The target is a PD(D/E)XK endonuclease domain-containing protein from Methylobacterium nodulans.

Target sequence: MRVNAARDCQRGDSAEAYVTHFFLREGFDAHGTRRAAPFDHILTFEDGSMHPVLVQTKHQLHPNRGRWRFNFRCGNPRTGSGSRPYPPNAYHISACVALSIGKVLFCAGVKPYLTFTTAQFMREKAELESLHSALETIRLRSCN

Starting minibinder sequence: DGLFALMNPDELERFAIEIQTGNVKLARGARDRGDPEDLAETRFIFNYQERMLRRYLPPDRATALVERYRRRLRAAAA

A model of the two together, with the target as the first chain:
């Protein structure tokens, strides 16, 4: 079954808005990008503690049989080239928004699929802890 | 504080109803498959939205939405 493109765009705008709000609420310096970019936000660190961090956001409205699956693939599955993974280093953090429960989880790296349970989203401080863990992973990779 | 805190009451109500409709479908599917874990998850999603609606909407609007949602969900799960 194909998702209605207009409705999915509106849900995506809501997910990106939540991630923007989350970053600003938690004190990060976050900037939105144009839709054509392979990422939706840029986090900057004026103290120079980290290089700019690029964030790609995907959403799901509801779980499917207890799982929230996020597809970090680009392209159009209906075209001849179809859906395909993002190039390595296209962005640094995957943000996964579970819209019906209003939560986000962050994961370092470009990964074609990420799956979480509702319990993982609802764990105390899961959102901020996942972002800190992703940033720490990126920081450590940059030092090597 | 989350996405619901950023919405005016009309936006929140429209978004909530979209979520309700999807969750009712999930409950019906879980009932039809005889899947108590998925059915329990639909109750968790309901309970979460109930708390958010009561927190961010005027009480009379929140009560109306929650009670309609409860009836729909119970009917789907029966």
């Amino acid at each position: 079954m194909r998702v209605n493109a207009a409705r999915d765009c509106q849900r995506g705008d809501s997910a990106e808005a939540y991630v923007t709000h989350f970053f600003l609420r938690e004190g990060f310096d976050a900037h939105g990008t144009r839709r054509a970019a392979p990422f939706d936000h840029i986090l900057t660190f004026e103290d120079g503690s980290m290089h700019p961090v690029l964030v790609q956001t995907k959403h799901q409205l509801h779980p499917n049989r207890g799982r929230w699956r996020f597809n970090f693939r680009c392209g159009n599955p209906r075209t001849g080239s179809g859906s395909r993974p993002y190039p390595p280093n296209a962005y640094h953090i995957s943000a996964c928004v579970a819209l019906s429960i209003g939560k986000v989880l962050f994961c370092a790296g470009v990964k074609p699929y990420l799956t979480f349970t509702t319990a993982q989203f609802m764990r105390e401080k899961a959102e901020l802890e996942s972002l800190h863990s992703a940033l720490e992973t990126i920081r450590l990779r940059s030092c090597n | 504080d989350g996405l619901f805190a950023l919405m005016n009451p009309d936006e929140l109500e429209r978004f909530a109803i979209e979520i309700q409709t999807g969750n009712v479908k999930l409950a019906r599917g879980a009932r039809d498959r005889g899947d108590p874990e998925d059915l329990a998850e639909t109750r968790f999603i309901f309970n979460y939205q109930e708390r958010m609606l009561r927190r961010y909407l005027p009480p009379d609007r929140a009560t109306a939405l929650v009670e309609r949602y409860r009836r729909r969900l119970r009917a789907a799960a029966a």

All structures and changes in binding described here are a computational model's predictions, not measurements.

The first candidate carries N8T, and the modelled interaction gets weaker. Binder N8 sits in a loop and has no lasting contact with the target, yet with threonine there the complex cannot be predicted with confidence. The contacts do not explain the loss.

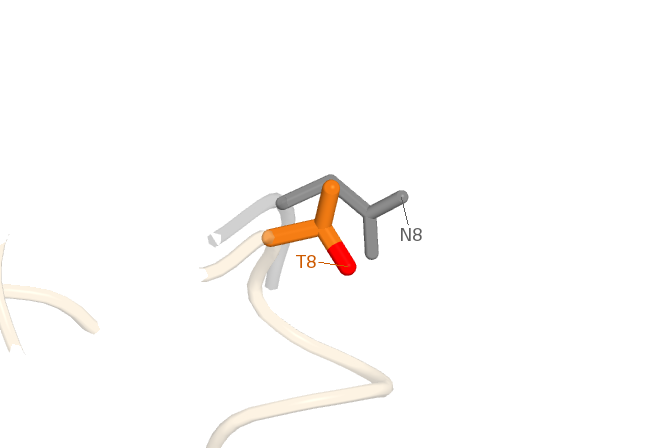
N8T has no target residue near enough to draw; close-ups show the old side chain in gray, the new one in orange and target residues in blue. Only one of the repeated predictions is pictured each time, with dashes for its possible hydrogen bonds; the text counts only contacts that most of the models share.

Y48H, in the binder's second helix, leaves the modelled interface about as good as before. Tyrosine hydrogen-bonds to the backbone of target I101 and lies against target I101 and M122. The smaller histidine keeps both interactions with I101 but loses M122, which suggests that this ring need not reach the methionine. The parent sequence keeps Y48.

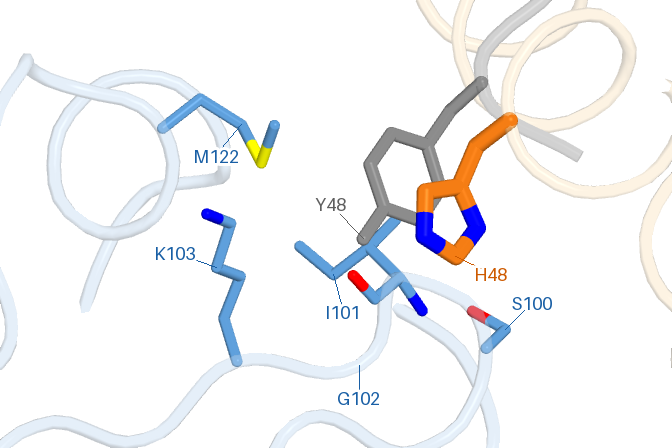
Y48H is shown with target S100, I101, G102, K103 and M122.

With L6N, the modelled interaction is essentially unchanged. The leucine, in a binder loop, rests on target H21, whereas asparagine finds no regular partner. Other contacts shift: binder L3 trades target Y18 for S14, binder I19 gains target L61, and binder Y48 loses its hydrogen bond. Gains and losses may cancel, and the change is not retained.

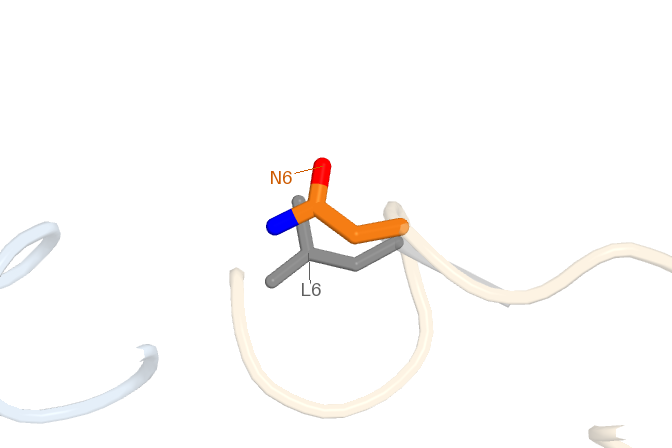
L6N is shown with the old binder superposed on the new pose and no target residue within drawing range.

The modelled interface deteriorates with E41S. From the second helix, binder E41 leans on target P63 and hydrogen-bonds to target T118 and the backbone of G66. Serine is much shorter and uncharged, so it probably cannot replace these interactions, and no reliable binding arrangement emerges.

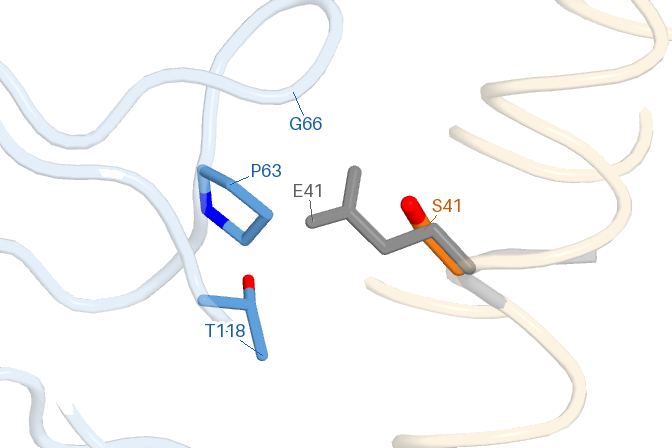
E41S is superposed on the earlier pose, beside target P63, G66 and T118.

I19W makes the modelled interaction weaker. Binder I19, in the first helix, fits against target H62 and S100 while its backbone hydrogen-bonds to H62. With tryptophan the binder's placement becomes uncertain, plausibly because a broad, rigid ring does not fit between these target loops.

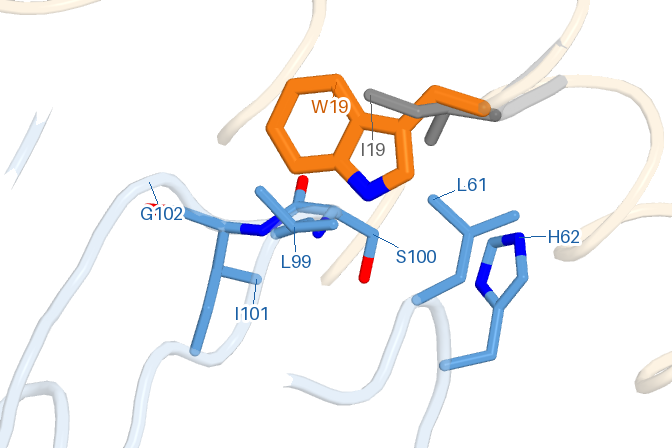
I19W is overlaid on the earlier pose, among target L61, H62, L99, S100, I101 and G102.

Under E41P, the modelled interface deteriorates. Proline has no side-chain group to take over the glutamate's hydrogen bonds to target G66 and T118, and it may also distort the second helix. The model finds no convincing placement for this candidate.

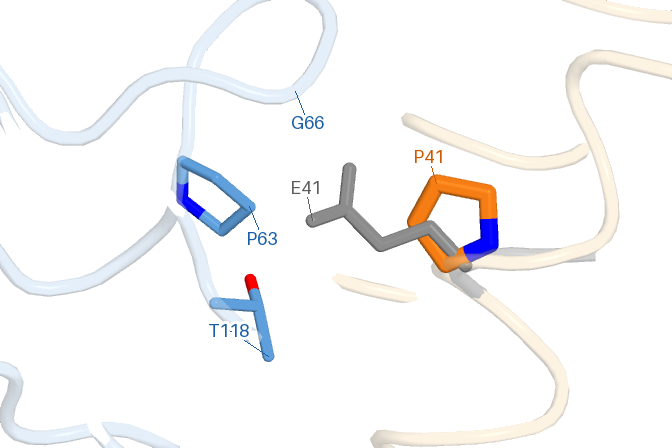
E41P is placed on the earlier pose, next to target P63, G66 and T118.

L26N makes the modelled interaction much stronger. Leucine, in the binder's first helix, presses on target H62, while asparagine only grazes H62 and P63. The new contacts form elsewhere: binder L3 meets target S14 and L99, and binder F15 meets target L61. A compact polar residue beside the histidine may let the rest of the binder settle more closely. This candidate becomes the parent sequence.

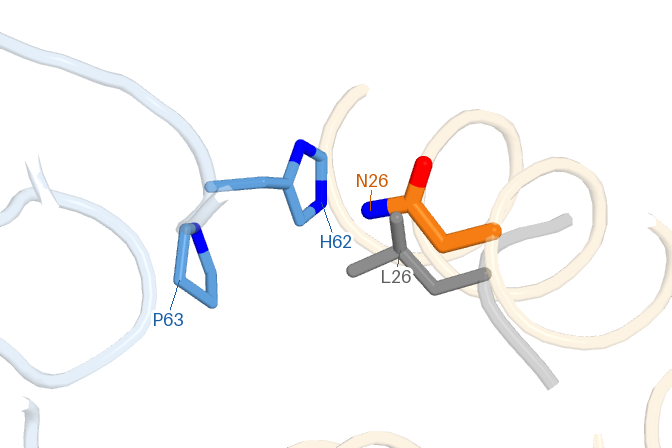
L26N is shown beside target H62 and P63.

With G22K, the modelled interface deteriorates sharply. Binder G22 lies one helical turn before N26 and just brushes target H62. Lysine puts a long, charged side chain where there was none, and the predicted complex becomes unreliable. The helix probably passes too close to the target loop to leave room for it.

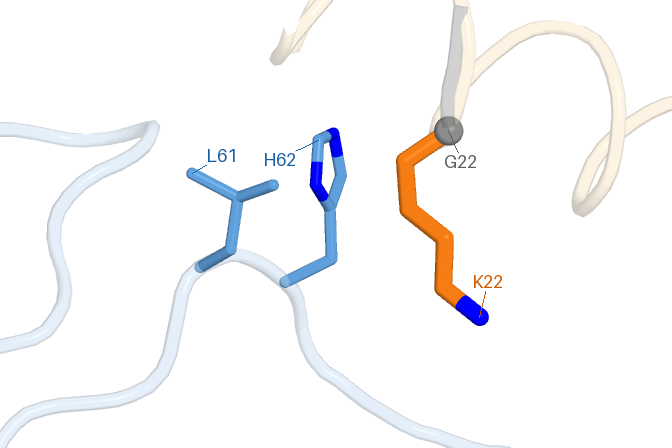
G22K is shown near target L61 and H62.

The modelled interaction gets weaker with E18P. Binder E18, in the first helix, forms a salt bridge with target R11 and lies against R7, R11 and L61. Proline makes only glancing contact with target R11 and H62, and binder L3 and F15 lose some of their packing too. Both the missing charge and strain on the helix could contribute.

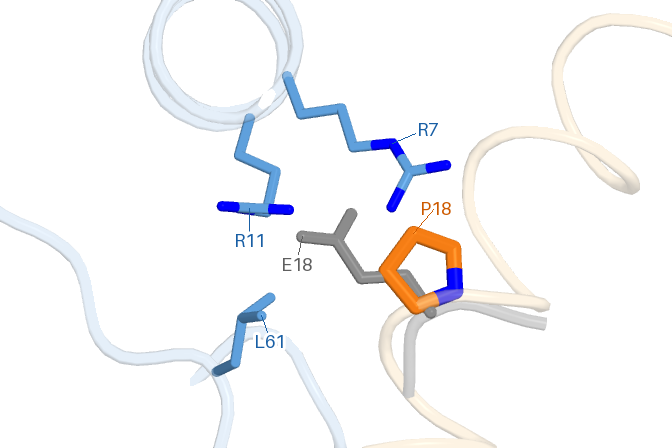
E18P is shown with target R7, R11 and L61.

For N23Q, the modelled interface deteriorates. In the parent sequence, this first-helix residue hydrogen-bonds to target H62 through its backbone, whereas glutamine uses its side chain. Binder N26 gains a bond to the backbone of target P63, but binder I19 loses its backbone bond to H62, and binder Q49 its bond to the backbone of target S100. The longer amide seems to rearrange the network unfavorably.

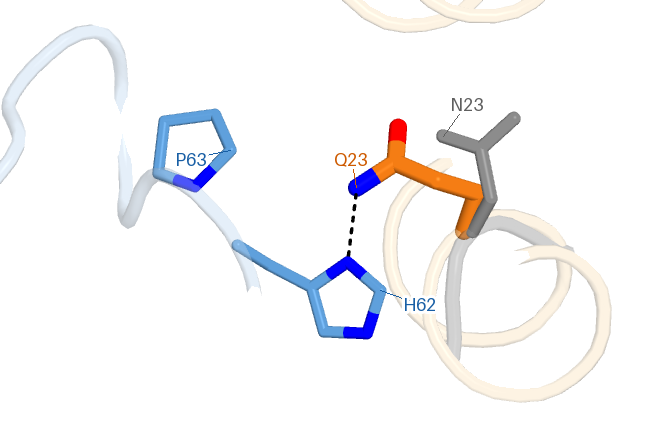
N23Q is shown next to target H62 and P63.

N26Q leaves the modelled interaction much weaker. The light touch of binder N26 on target H62 and P63 gives way to a complex that cannot be confidently placed. Glutamine has the same amide on a longer chain, so polarity alone is evidently insufficient. Taken with the leucine result, this suggests the position needs to be both short and polar.

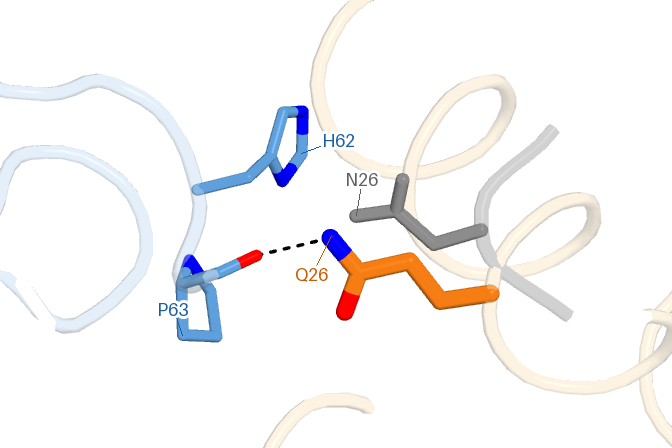
N26Q is shown alongside target H62 and P63.

With G2W, the modelled interaction gets weaker. Glycine, in the binder's N-terminal loop, hardly reaches target Y18 and R25, while tryptophan lies against both. Such partners usually suit an aromatic ring, so the contacts do not account for the outcome. The loop may depend on glycine's flexibility.

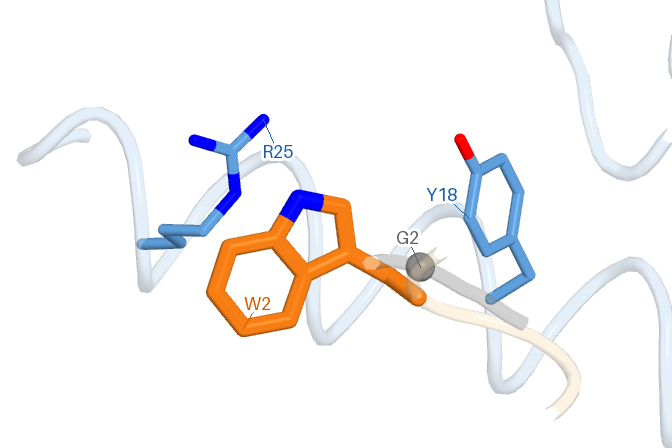
G2W is shown with target Y18 and R25.

The modelled interface deteriorates greatly with E41M. In the current parent sequence, binder E41 contacts target P63 and hydrogen-bonds to target T118. Methionine has a similar reach but is a poor hydrogen-bond acceptor, and no dependable complex is predicted. Length without the carboxylate appears not to be enough.

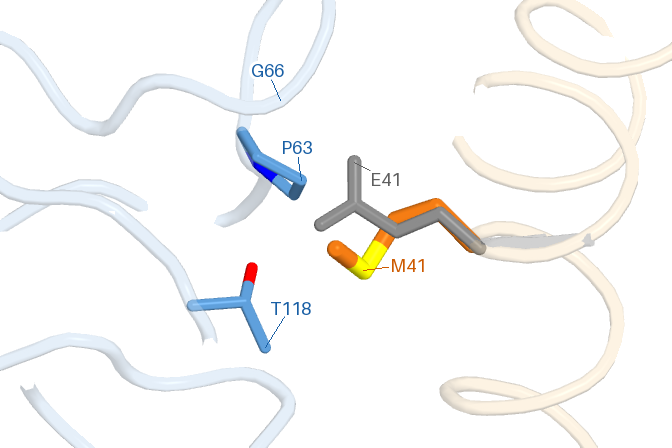
E41M is superposed on the earlier pose, near target P63, G66 and T118.

I19H makes the modelled interaction far weaker. The binder's isoleucine now nestles against target L61 and S100 and still has its backbone bond to H62. Histidine, like tryptophan, leaves the binder's position unresolved. Since rings of such different size both fare poorly, the site seems to prefer a branched aliphatic side chain.

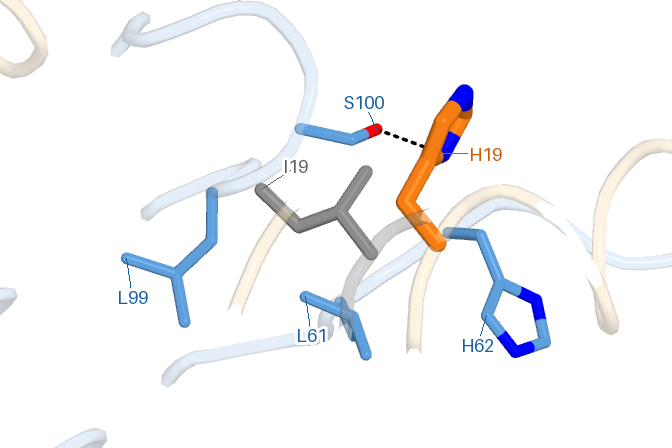
I19H is shown among target L61, H62, L99 and S100.

With L73F, the modelled interface improves greatly. This position is in the binder's third helix, and neither residue keeps in contact with the target. Elsewhere, binder E41 gains packing on target T118, binder I45 reaches target I101, and binder N23 bonds to target H62 through its side chain instead of its backbone. The contacts of binder F15 with target L61 and binder Q49 with target S100 disappear. Phenylalanine may act indirectly, by adjusting how the binder's helices fit together. L73F joins L26N in the parent sequence.

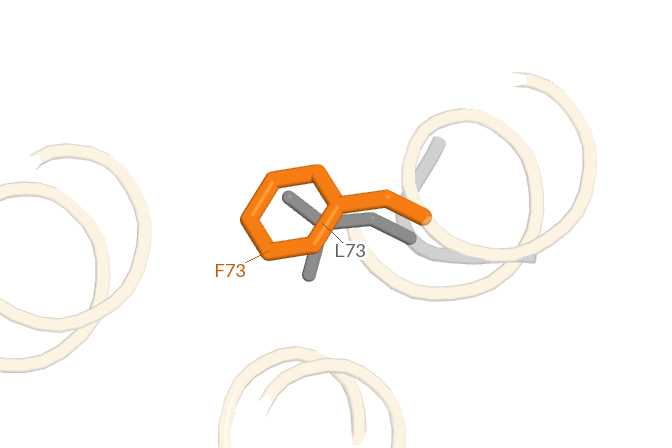
L73F is shown with no target residue close enough to appear.

The modelled interaction gets much weaker with D1Y. At the binder's N-terminus, D1 hydrogen-bonds through its backbone to target R25. Tyrosine loses that bond and only skims the arginine, although binder F15 regains target L61. A small acidic residue probably suits this positively charged neighbor better than a bulky neutral ring.

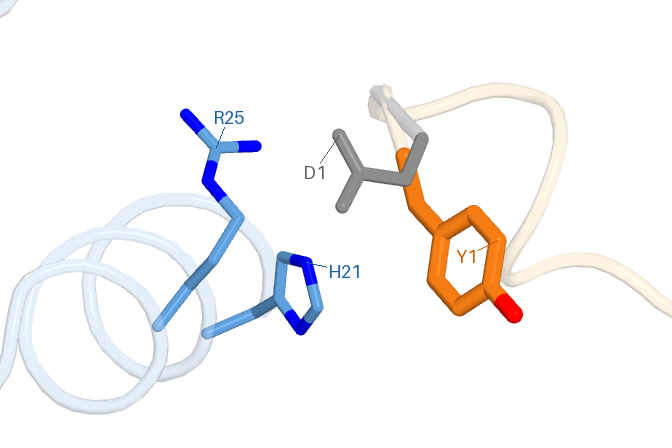
D1Y is shown beside target H21 and R25.

R14P causes the modelled interface to deteriorate. Neither arginine nor proline makes a persistent target contact from this position in the first helix, but binder E18, one turn along, loses its packing against target R11. Proline may disturb the stretch of helix that presents the glutamate.

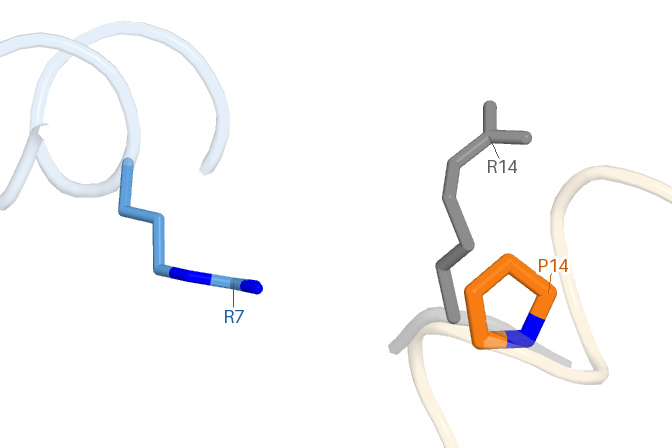
R14P is shown near target R7.

With E41Y, the modelled interaction becomes much weaker. Binder E41 at this stage both lies against and hydrogen-bonds to target G66 and T118. Tyrosine yields no trustworthy model of the complex. Its hydroxyl can form hydrogen bonds, but the large neutral ring is probably a poor substitute for a carboxylate in this space.

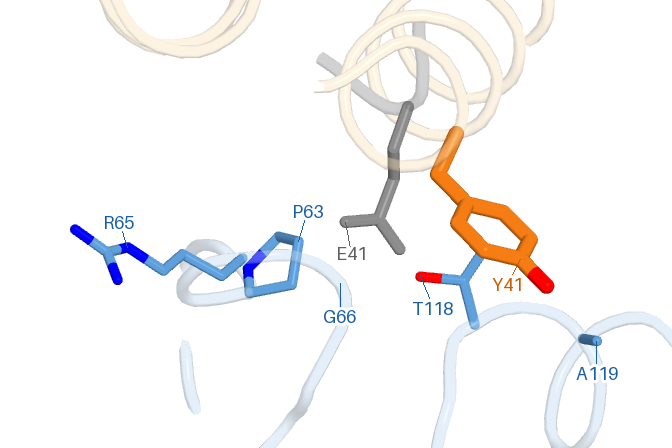
E41Y is overlaid on the earlier pose, among target P63, R65, G66, T118 and A119.

E41D makes the modelled interaction stronger. Aspartate keeps the hydrogen bond to target T118 while giving up the bond to G66 and the glutamate's packing. Binder F15 recovers target L61, whereas binder L3 loses target S14 and binder E18 stops packing on target R11, though its salt bridge survives. Of the replacements tried here, only aspartate preserves the carboxylate. That group appears to be what matters, and a shorter chain may position it more comfortably. The change is carried forward.

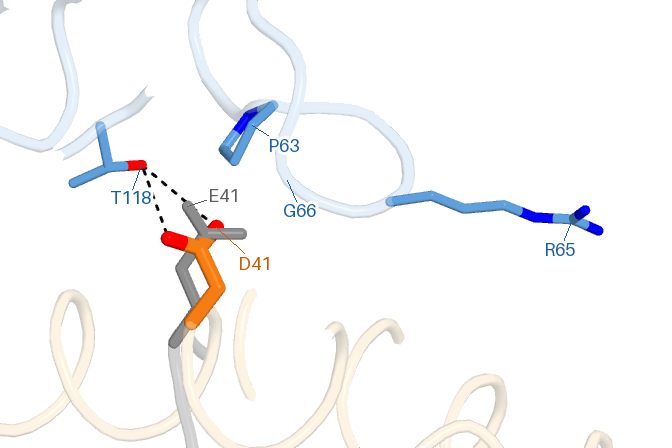
E41D is shown with target P63, R65, G66 and T118.

The best design overall is L26N+E41D+L73F. Its interface is predicted with confidence, and its modelled interaction is much stronger than that of the starting design.

Final sequence: DGLFALMNPDELERFAIEIQTGNVKNARGARDRGDPEDLADTRFIFNYQERMLRRYLPPDRATALVERYRRRFRAAAA

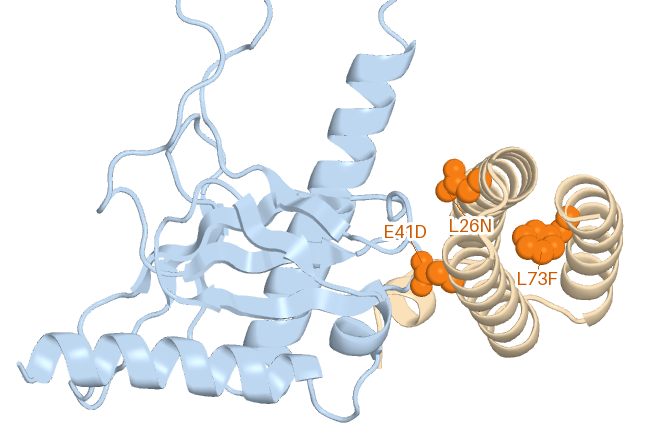
The whole final complex is shown with the target in pale blue, the binder in pale orange and the side chains changed by L26N+E41D+L73F as orange spheres.

The predictions favor a binder that fits closely around the target loop containing H62, with branched aliphatic I19, glycine at 22 and short amides at 23 and 26. They also favor acidic binder residues at particular sites: D1 beside target R25, E18 paired with target R11, and a carboxylate at 41, preferably aspartate, bonded to target T118.

Nonpolar packing completes the modelled interface. Binder L3, F4 and F15 cover target Y18, L61, L99, I101 and G102, while binder F44, I45 and Y48 lie over target P63, I101, T118 and M122. Of these, only position 48 was varied, and it tolerates histidine, much as position 6 tolerates asparagine. Away from the target, the predictions prefer phenylalanine at binder position 73 and asparagine over threonine at 8.

The changes they discourage in the binder are bulky aromatics at 1 and 2, rings at 19, longer side chains at 22, 23 and 26, neutral residues at 41, and proline within the contacting helices.